Designing a minibinder against a Stenotrophomonas DUF7738 domain-containing protein

Target sequence: MNSRFLLSIALSLVFAACSAAPQDEQPKQKPAAIFENGSILIGSQRVELGAPVKAWIAVLGSDYRFADPELPIMMIWDELGIAAYTGPTKEHRVNSVSFVLRVPPRSSGGYEPPGEGIQPRKTFSGAVSFSGTPVNNTTQVDDIPRLSGGLLEVHCSQGIALCSANRTDQAKLDYSFYFSVDDKRYSSYIYKLNIEKDDAPD

Starting minibinder: MDLEFKIDLAEALEELLEAYKKRGGDPEVAESAEELIDAFKDAVERGDDVAVSMIAHGVIEYYFEIKAFLRR

Predicted structure:
Amino acid sequence: MNSRFLLSIALSLVFAACSAAPQDEQPKQKPAAIFENGSILIGSQRVELGAPVKAWIAVLGSDYRFADPELPIMMIWDELGIAAYTGPTKEHRVNSVSFVLRVPPRSSGGYEPPGEGIQPRKTFSGAVSFSGTPVNNTTQVDDIPRLSGGLLEVHCSQGIALCSANRTDQAKLDYSFYFSVDDKRYSSYIYKLNIEKDDAPD
Amino acid sequence: MDLEFKIDLAEALEELLEAYKKRGGDPEVAESAEELIDAFKDAVERGDDVAVSMIAHGVIEYYFEIKAFLRR
């Protein structure tokens, strides 16, 4: 075989490998956050729902703000697209976390720009897995039962664009999974995923 | 967040919403906030703890955004 023919074959193989490799690289397909057994793994670090705010800052970093400093119950990591909810007590524990996957079509008080009020500056990049169910910015509400292998079913509240994912088996969980959708239809994309530790009886 | 705080916040939102309407707030936003408040009250009355928690997050978000509008 002449050198020109070998070079042409080699270039074709290299081109095919390069095209496949960039499209199939693992970081784009692995969950960026994993919720299991009451903890959230983000990168290589874990934090528990119900842990103090300091534990959440240690994992997510100190570049956060409150949605409203006068009532500091909602923390926002603008660059991550993550929010955390504490409550008014001096203990300041994070009982609920939100992953903002898409820009909502409208804010509740008007159209706030990204990085102001309750709107993070960036959406969360990648997938969040909960109960073995991966969710990302292309997931629709109707996908959840199938993606969970039938472990989860979805119930949406009429008129308020909020849905819960409930276990179909009898396993008791101390956690609730719910999400906001960008419109009021089951075929809507999920714009925000919330994971909340259920309240204990007083 | 305990239930008493969630109820107090929903009541505070209801009060802010009246001022919002009077100051020319977006009527579609006002309608959505009213639907959310009604859904919250109904969930509390039924004792549906999951729905209460889910809707309370919406109440928190509307409260902060409407409060921000009223301060402009």

All structures and changes in binding described here are computed predictions, not measurements.

1. L9I, A39Y and H57Y lower predicted affinity relative to the starting design, which remains the incumbent, the best design so far. Binder H57, on helix 3, hydrogen-bonds to target S96, Y178 and E196. The larger tyrosine loses the bond to Y178, and nearby binder I60 leaves target I73 and Y85. The other two mutations change little locally.

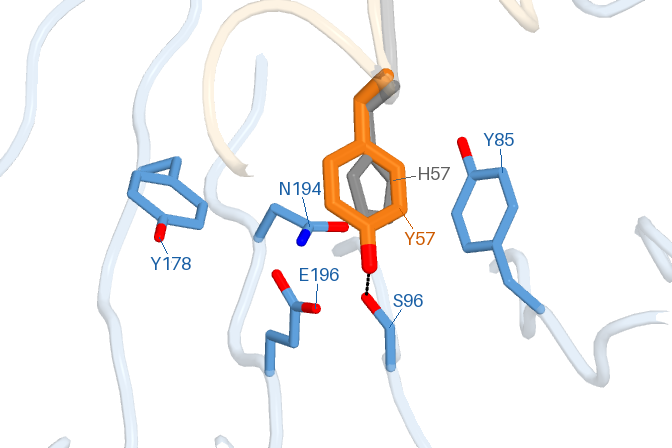
H57Y beside target S96, Y178 and E196, with the old side chain gray, the new one orange and target residues blue. These views use one predicted model apiece and draw its polar contacts as dashes; some don't hold up in repeat predictions, and the text doesn't count them.

2. L9Y, H57Y and R71K are predicted to destabilize the complex greatly. Binder Y9 gains packing against target L71 and I73, but Y57 again lacks the hydrogen bond to target Y178, and K71 drops arginine's salt bridge to target E70. The whole binder shifts, making blame hard to assign.

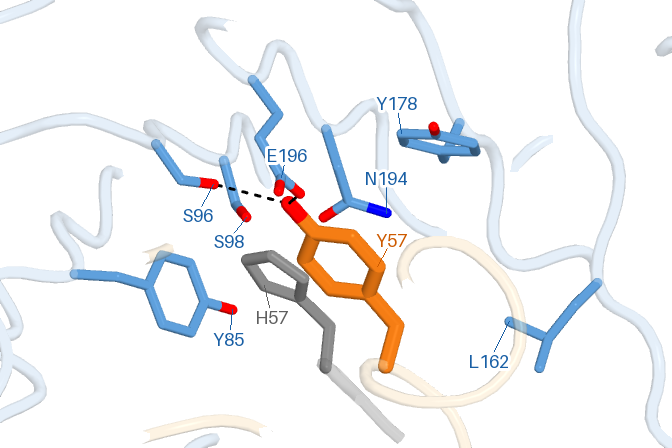
H57Y among target Y85, S96, Y178, N194 and E196.

3. With K6R, Y62N and F64M, predicted affinity is about unchanged, and the incumbent stays. Binder M64 keeps phenylalanine's contacts, including target A67, M74 and I118, suggesting that this largely nonpolar patch needs no aromatic ring. Binder R6 gains a salt bridge to target E196, while binder R71 loses its own.

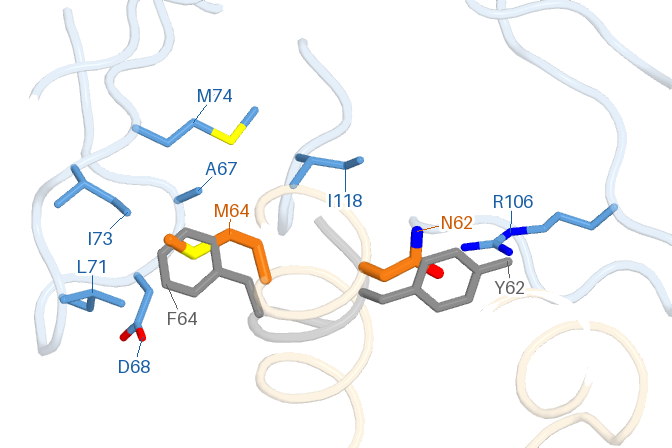
F64M and Y62N with target A67, L71, M74 and I118.

4. K6Y, I60A and E61W give much lower predicted affinity. Binder E61 hydrogen-bonds to target Y85 and pairs with target K192; tryptophan replaces these polar links with packing. Binder A60 no longer reaches target I73. A new hydrogen bond from binder Y6 to target Y85 apparently cannot compensate.

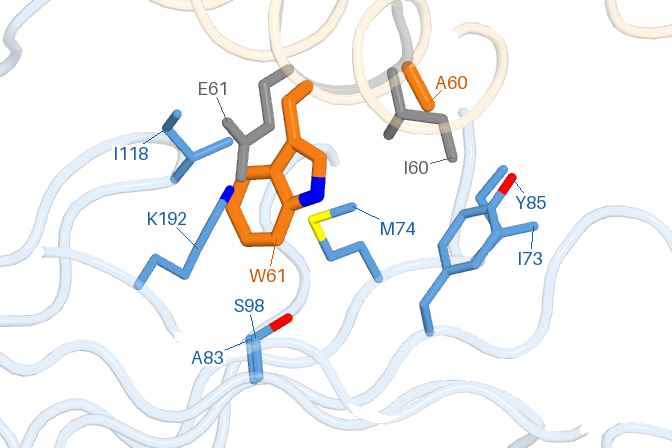
E61W and I60A near target I73, Y85 and K192.

5. K6Q, V29I and E65H are predicted to destabilize the complex. Binder H65 replaces a like-charge encounter with target E112 by a hydrogen bond, which looks favorable, while I29 on helix 2 loses valine's contact with target G109. The contacts do not clearly explain the decline.

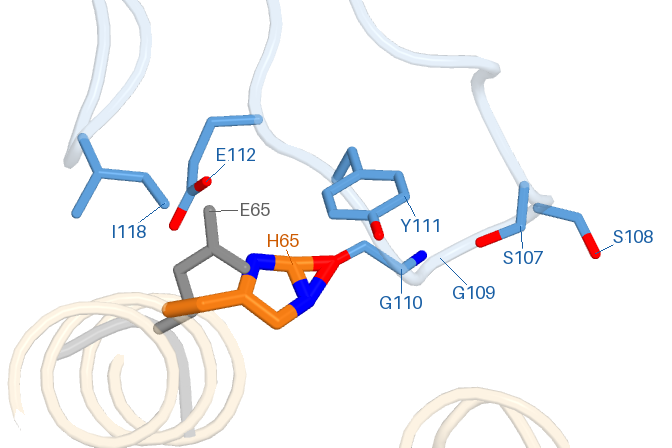
E65H beside target G109, Y111 and E112.

6. The candidate carrying L9F, E65D and R71G has lower predicted affinity. The shorter binder D65 stays near the negative charge of target E112 but packs less, and glycine at 71 removes the salt bridge to target E70. These losses may outweigh binder F9's added contact with target L71 and I73.

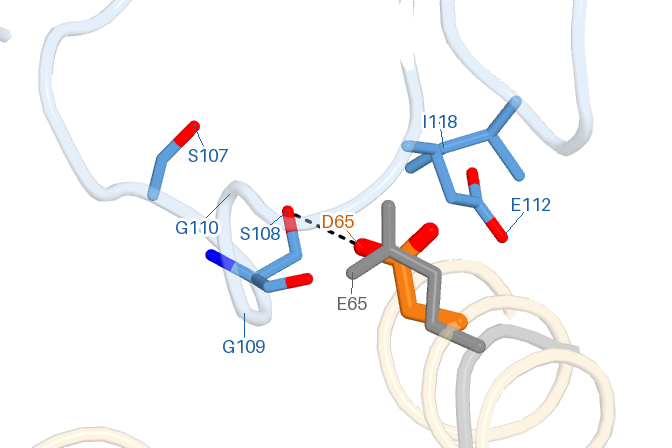
E65D with target G109, E112 and I118.

7. M1L, E28F and R72Y also lower predicted affinity. Binder L1 rests on target G87 as methionine does, and neither new aromatic finds a lasting partner. The cause may be indirect, since binder A39 leaves target I160 and binder R71 loses its bridge to target E70.

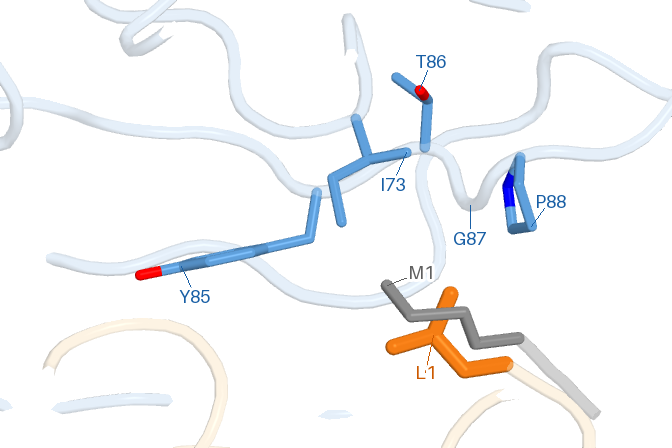
M1L next to target G87 and P88.

8. M54L, I60W and K67N are predicted to destabilize the complex severely. This candidate cannot be placed reliably, so only the old contacts offer clues. Binder M54 lies against target L162, C163, S164 and Y178, I60 against target I73 and Y85, and K67 pairs with target D68 and E70. Crowding by tryptophan and loss of the charge are both plausible causes.

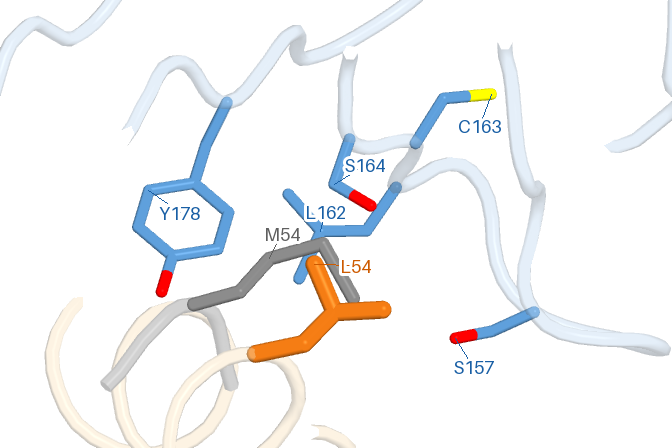
M54L with target L162, C163, S164 and Y178.

9. K6Q, F64I and R72Q leave predicted affinity essentially level and are not kept. Binder I64 gives up target L71 and I73 but holds A67, D68, M74 and I118. Binder Y63 picks up target L71, perhaps compensating. Both glutamines replace residues that only graze the target.

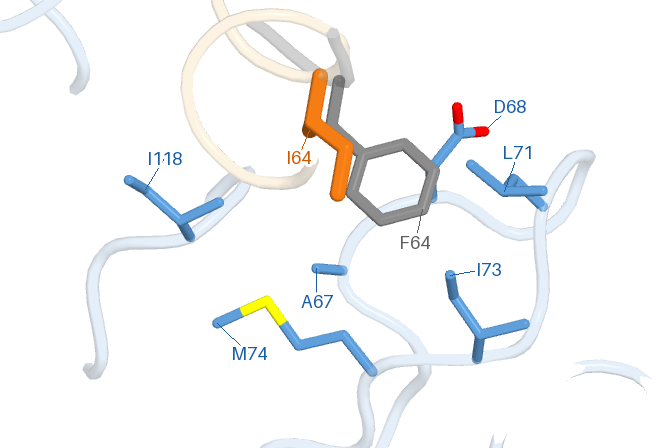
F64I among target A67, L71, M74 and I118.

10. Predicted affinity falls steeply with M54F, I55W and F64W. All three larger side chains still meet the target, but the binder shifts, its I60 losing target I73 and its E61 losing target I118. Their combined bulk may keep helix 3 from seating as before.

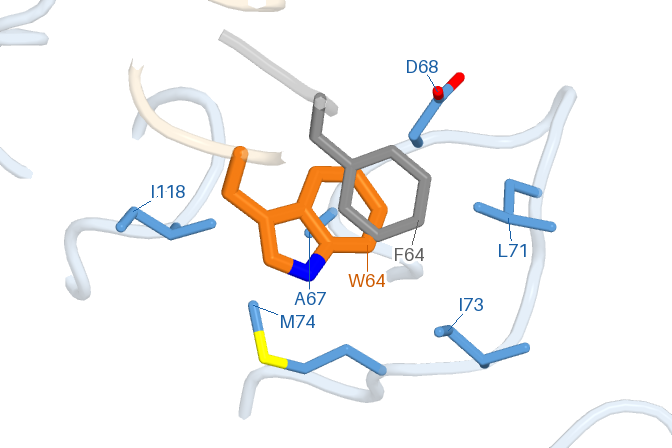
F64W beside target A67, D68, M74 and I118.

11. S32A, L36E and F64K give far lower predicted affinity, and no dependable binding arrangement emerges. In the incumbent, binder L36 covers target I160, and F64 sits among target L71, I73, M74 and I118. Burying charges against these nonpolar surfaces probably costs too much, because charged groups must shed bound water.

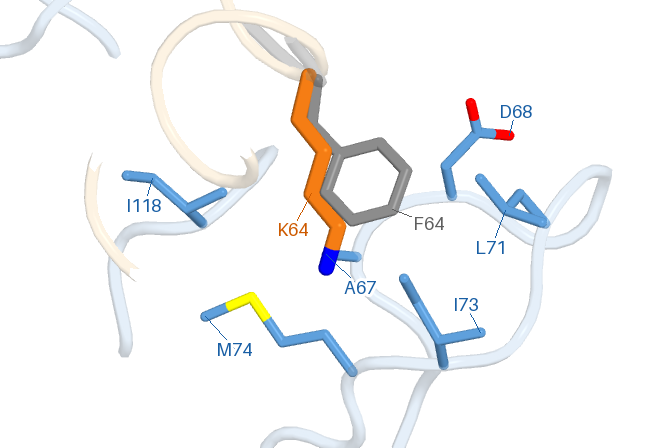
F64K, laid onto the incumbent's pose, with target L71, I73, M74 and I118.

12. F5D, S53G and F64Y are predicted to destabilize the complex. Aspartate at binder position 5 keeps target P88 but loses the ring's contacts with L71 and I73. Glycine removes binder S53's hydrogen bond to target E196. Binder Y64 adds a bond to the backbone of target L71, seemingly too little in return.

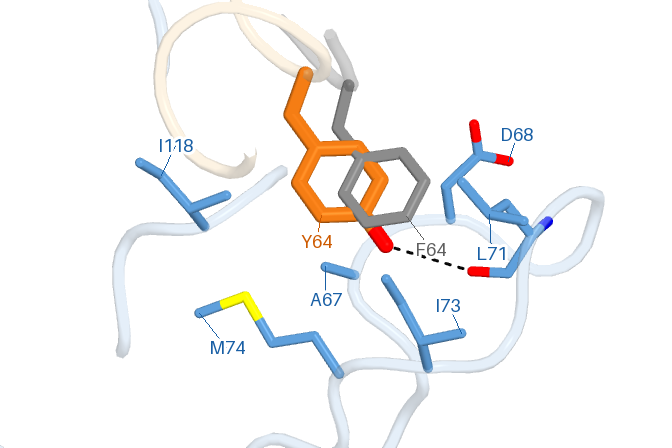
F64Y near target D68, L71 and M74.

13. S32T, E61R and Y62R sharply lower predicted affinity. Reversing the charge at binder position 61 removes the links to target Y85 and K192, and may repel that lysine. Binder T32 only brushes target G159, and R62 has no stable partner.

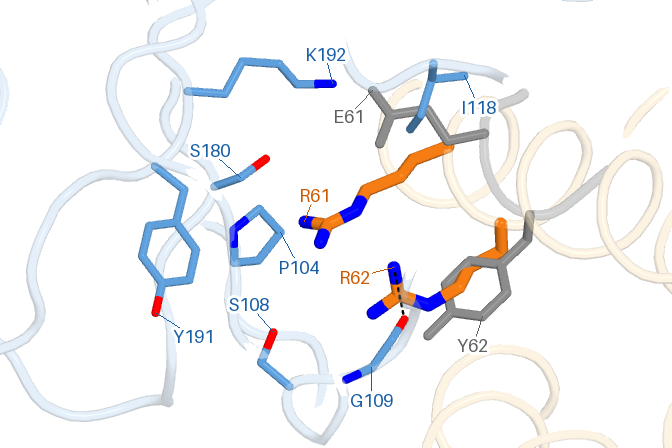
E61R and Y62R with target S108, I118 and K192.

14. M1D, S32E and E61W make no appreciable difference to predicted affinity, so the incumbent stands. Binder W61 again trades polar links for packing, while binder E32 gains a salt bridge to target R106 that may offset the loss. E61W therefore need not bring the large drop seen in candidate 4; its companions seem to matter.

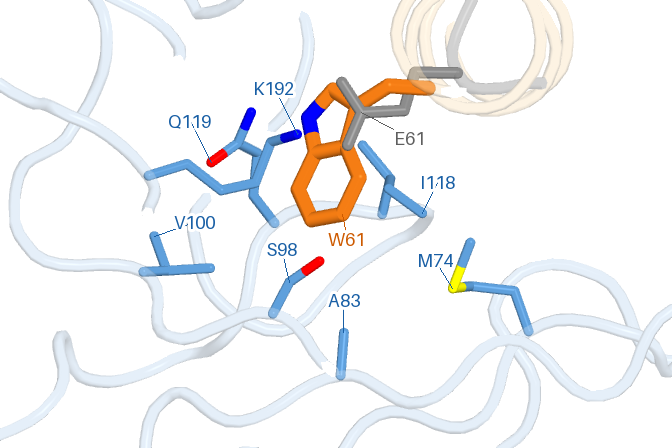
E61W among target A83, V100, I118 and K192.

15. V50Q, Y62H and F64I are predicted to stabilize the complex, and this candidate becomes the incumbent. Where valine has no lasting contact, binder Q50 hydrogen-bonds to target N166 and meets target Y178 through packing and a backbone hydrogen bond. Binder H62 has no steady partner, and I64 packs as in the neutral candidate 9. That points toward Q50, although no candidate isolates it.

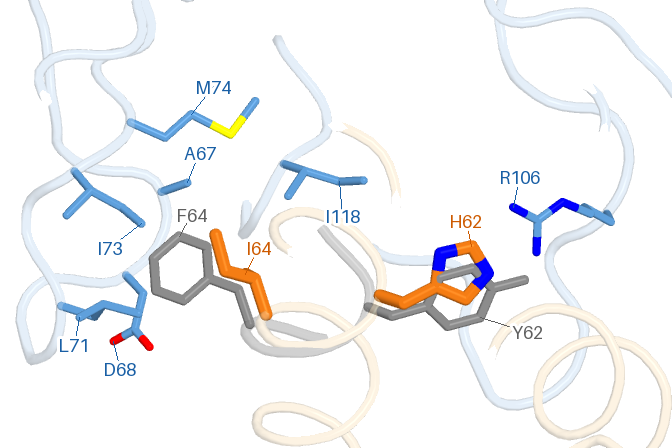
F64I and Y62H with target A67, D68, M74 and I118.

16. D26N, H57F and R71N roughly match the new incumbent in predicted affinity and are not carried forward. Binder F57 loses the hydrogen bond to target S96 but still lies against Y85 and Y178, suggesting that ring packing can suffice here. Binder position 26 switches its hydrogen bond from target S108 to the backbone of G109. Binder R71 has little contact to lose in this incumbent.

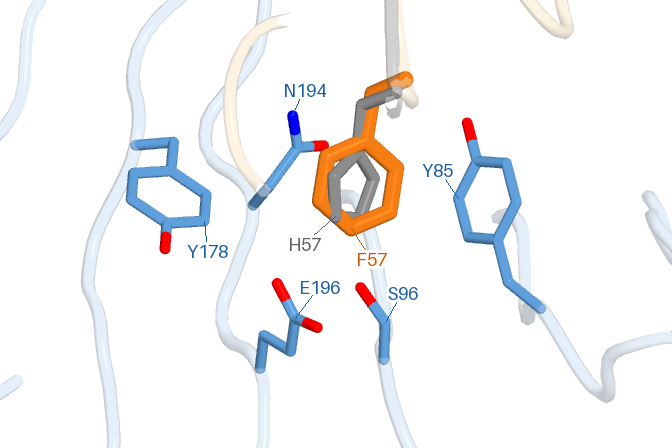
H57F beside target Y85, S96 and Y178.

17. With M54I, E61Y and I64V, predicted affinity is much lower. Binder I54 loses target L162, and the smaller V64 loses target D68 and M74. Binder Y61 hydrogen-bonds to target Y85, S98 and K192 but cannot form a salt bridge. Extra hydrogen bonds apparently do not make up for the lost packing and charge.

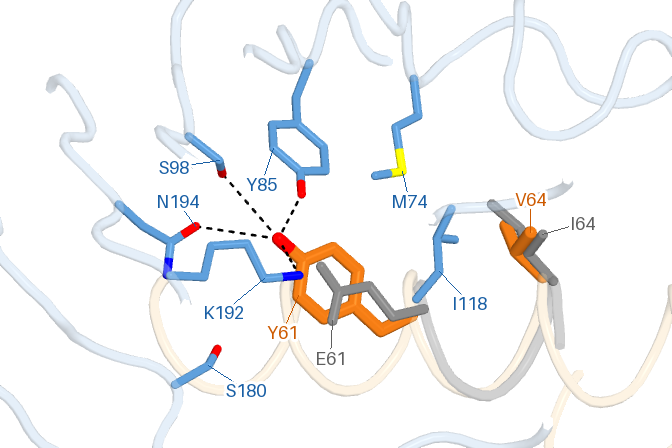
E61Y and I64V with target M74, Y85, S98 and K192.

18. S32T, D49R and Y63L raise predicted affinity, and all are kept. Binder T32, with its extra methyl group, reaches target I160. Unlike the aspartate it replaces, binder R49 hydrogen-bonds to the backbone of target D199, and its charge may suit that acidic stretch. Binder L63 preserves tyrosine's contact with target L71, and binder K6 gains a salt bridge to target D199. The individual contributions cannot be separated.

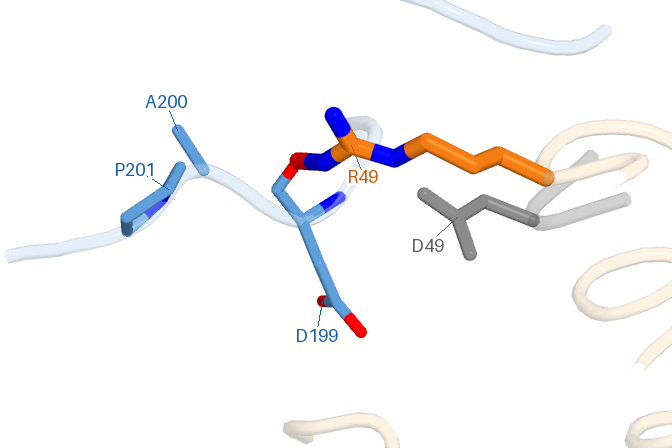
D49R near target D199, A200 and P201.

Candidate 18 is the best design overall, with far higher predicted affinity than the start. It carries S32T, D49R, V50Q, Y62H, Y63L and F64I.

Final sequence: MDLEFKIDLAEALEELLEAYKKRGGDPEVAETAEELIDAFKDAVERGDRQAVSMIAHGVIEHLIEIKAFLRR

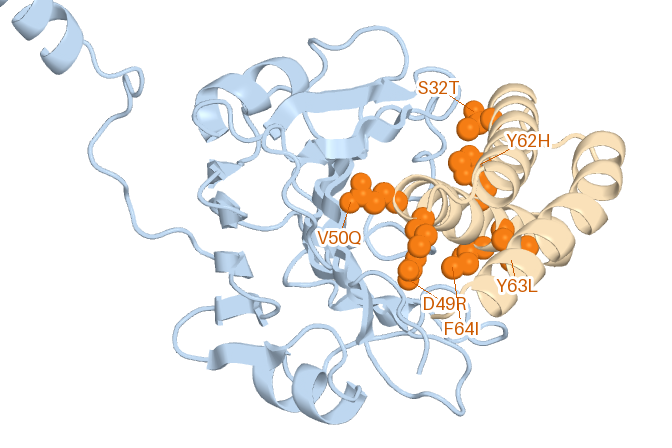
The final complex, with the target pale blue, the binder pale orange and side chains that differ from the start as orange spheres.

The predictions favor an interface carried by binder helix 3, with medium-sized nonpolar side chains: M54 on target L162 and Y178, I60 on target I73 and Y85, L63 on target L71, and I64 on target M74 and I118. Histidine or phenylalanine suits binder position 57. From the other helices, F5 covers target I73 and P88, while T32 and L36 cover target I160.

Around this core, they favor complementary charges: binder E61 facing target K192, and binder K6, R49, K67 and R71 near the target's acidic residues. Glutamine at binder position 50 accompanies a predicted gain, though its contacts do not persist in the final model. Because mutations come in groups, the warnings are tentative: avoid charges at binder positions 5, 36 and 64, arginine at 61, tyrosine at 57, shrinking 60 or 64 below isoleucine, and loading helix 3 with large aromatics.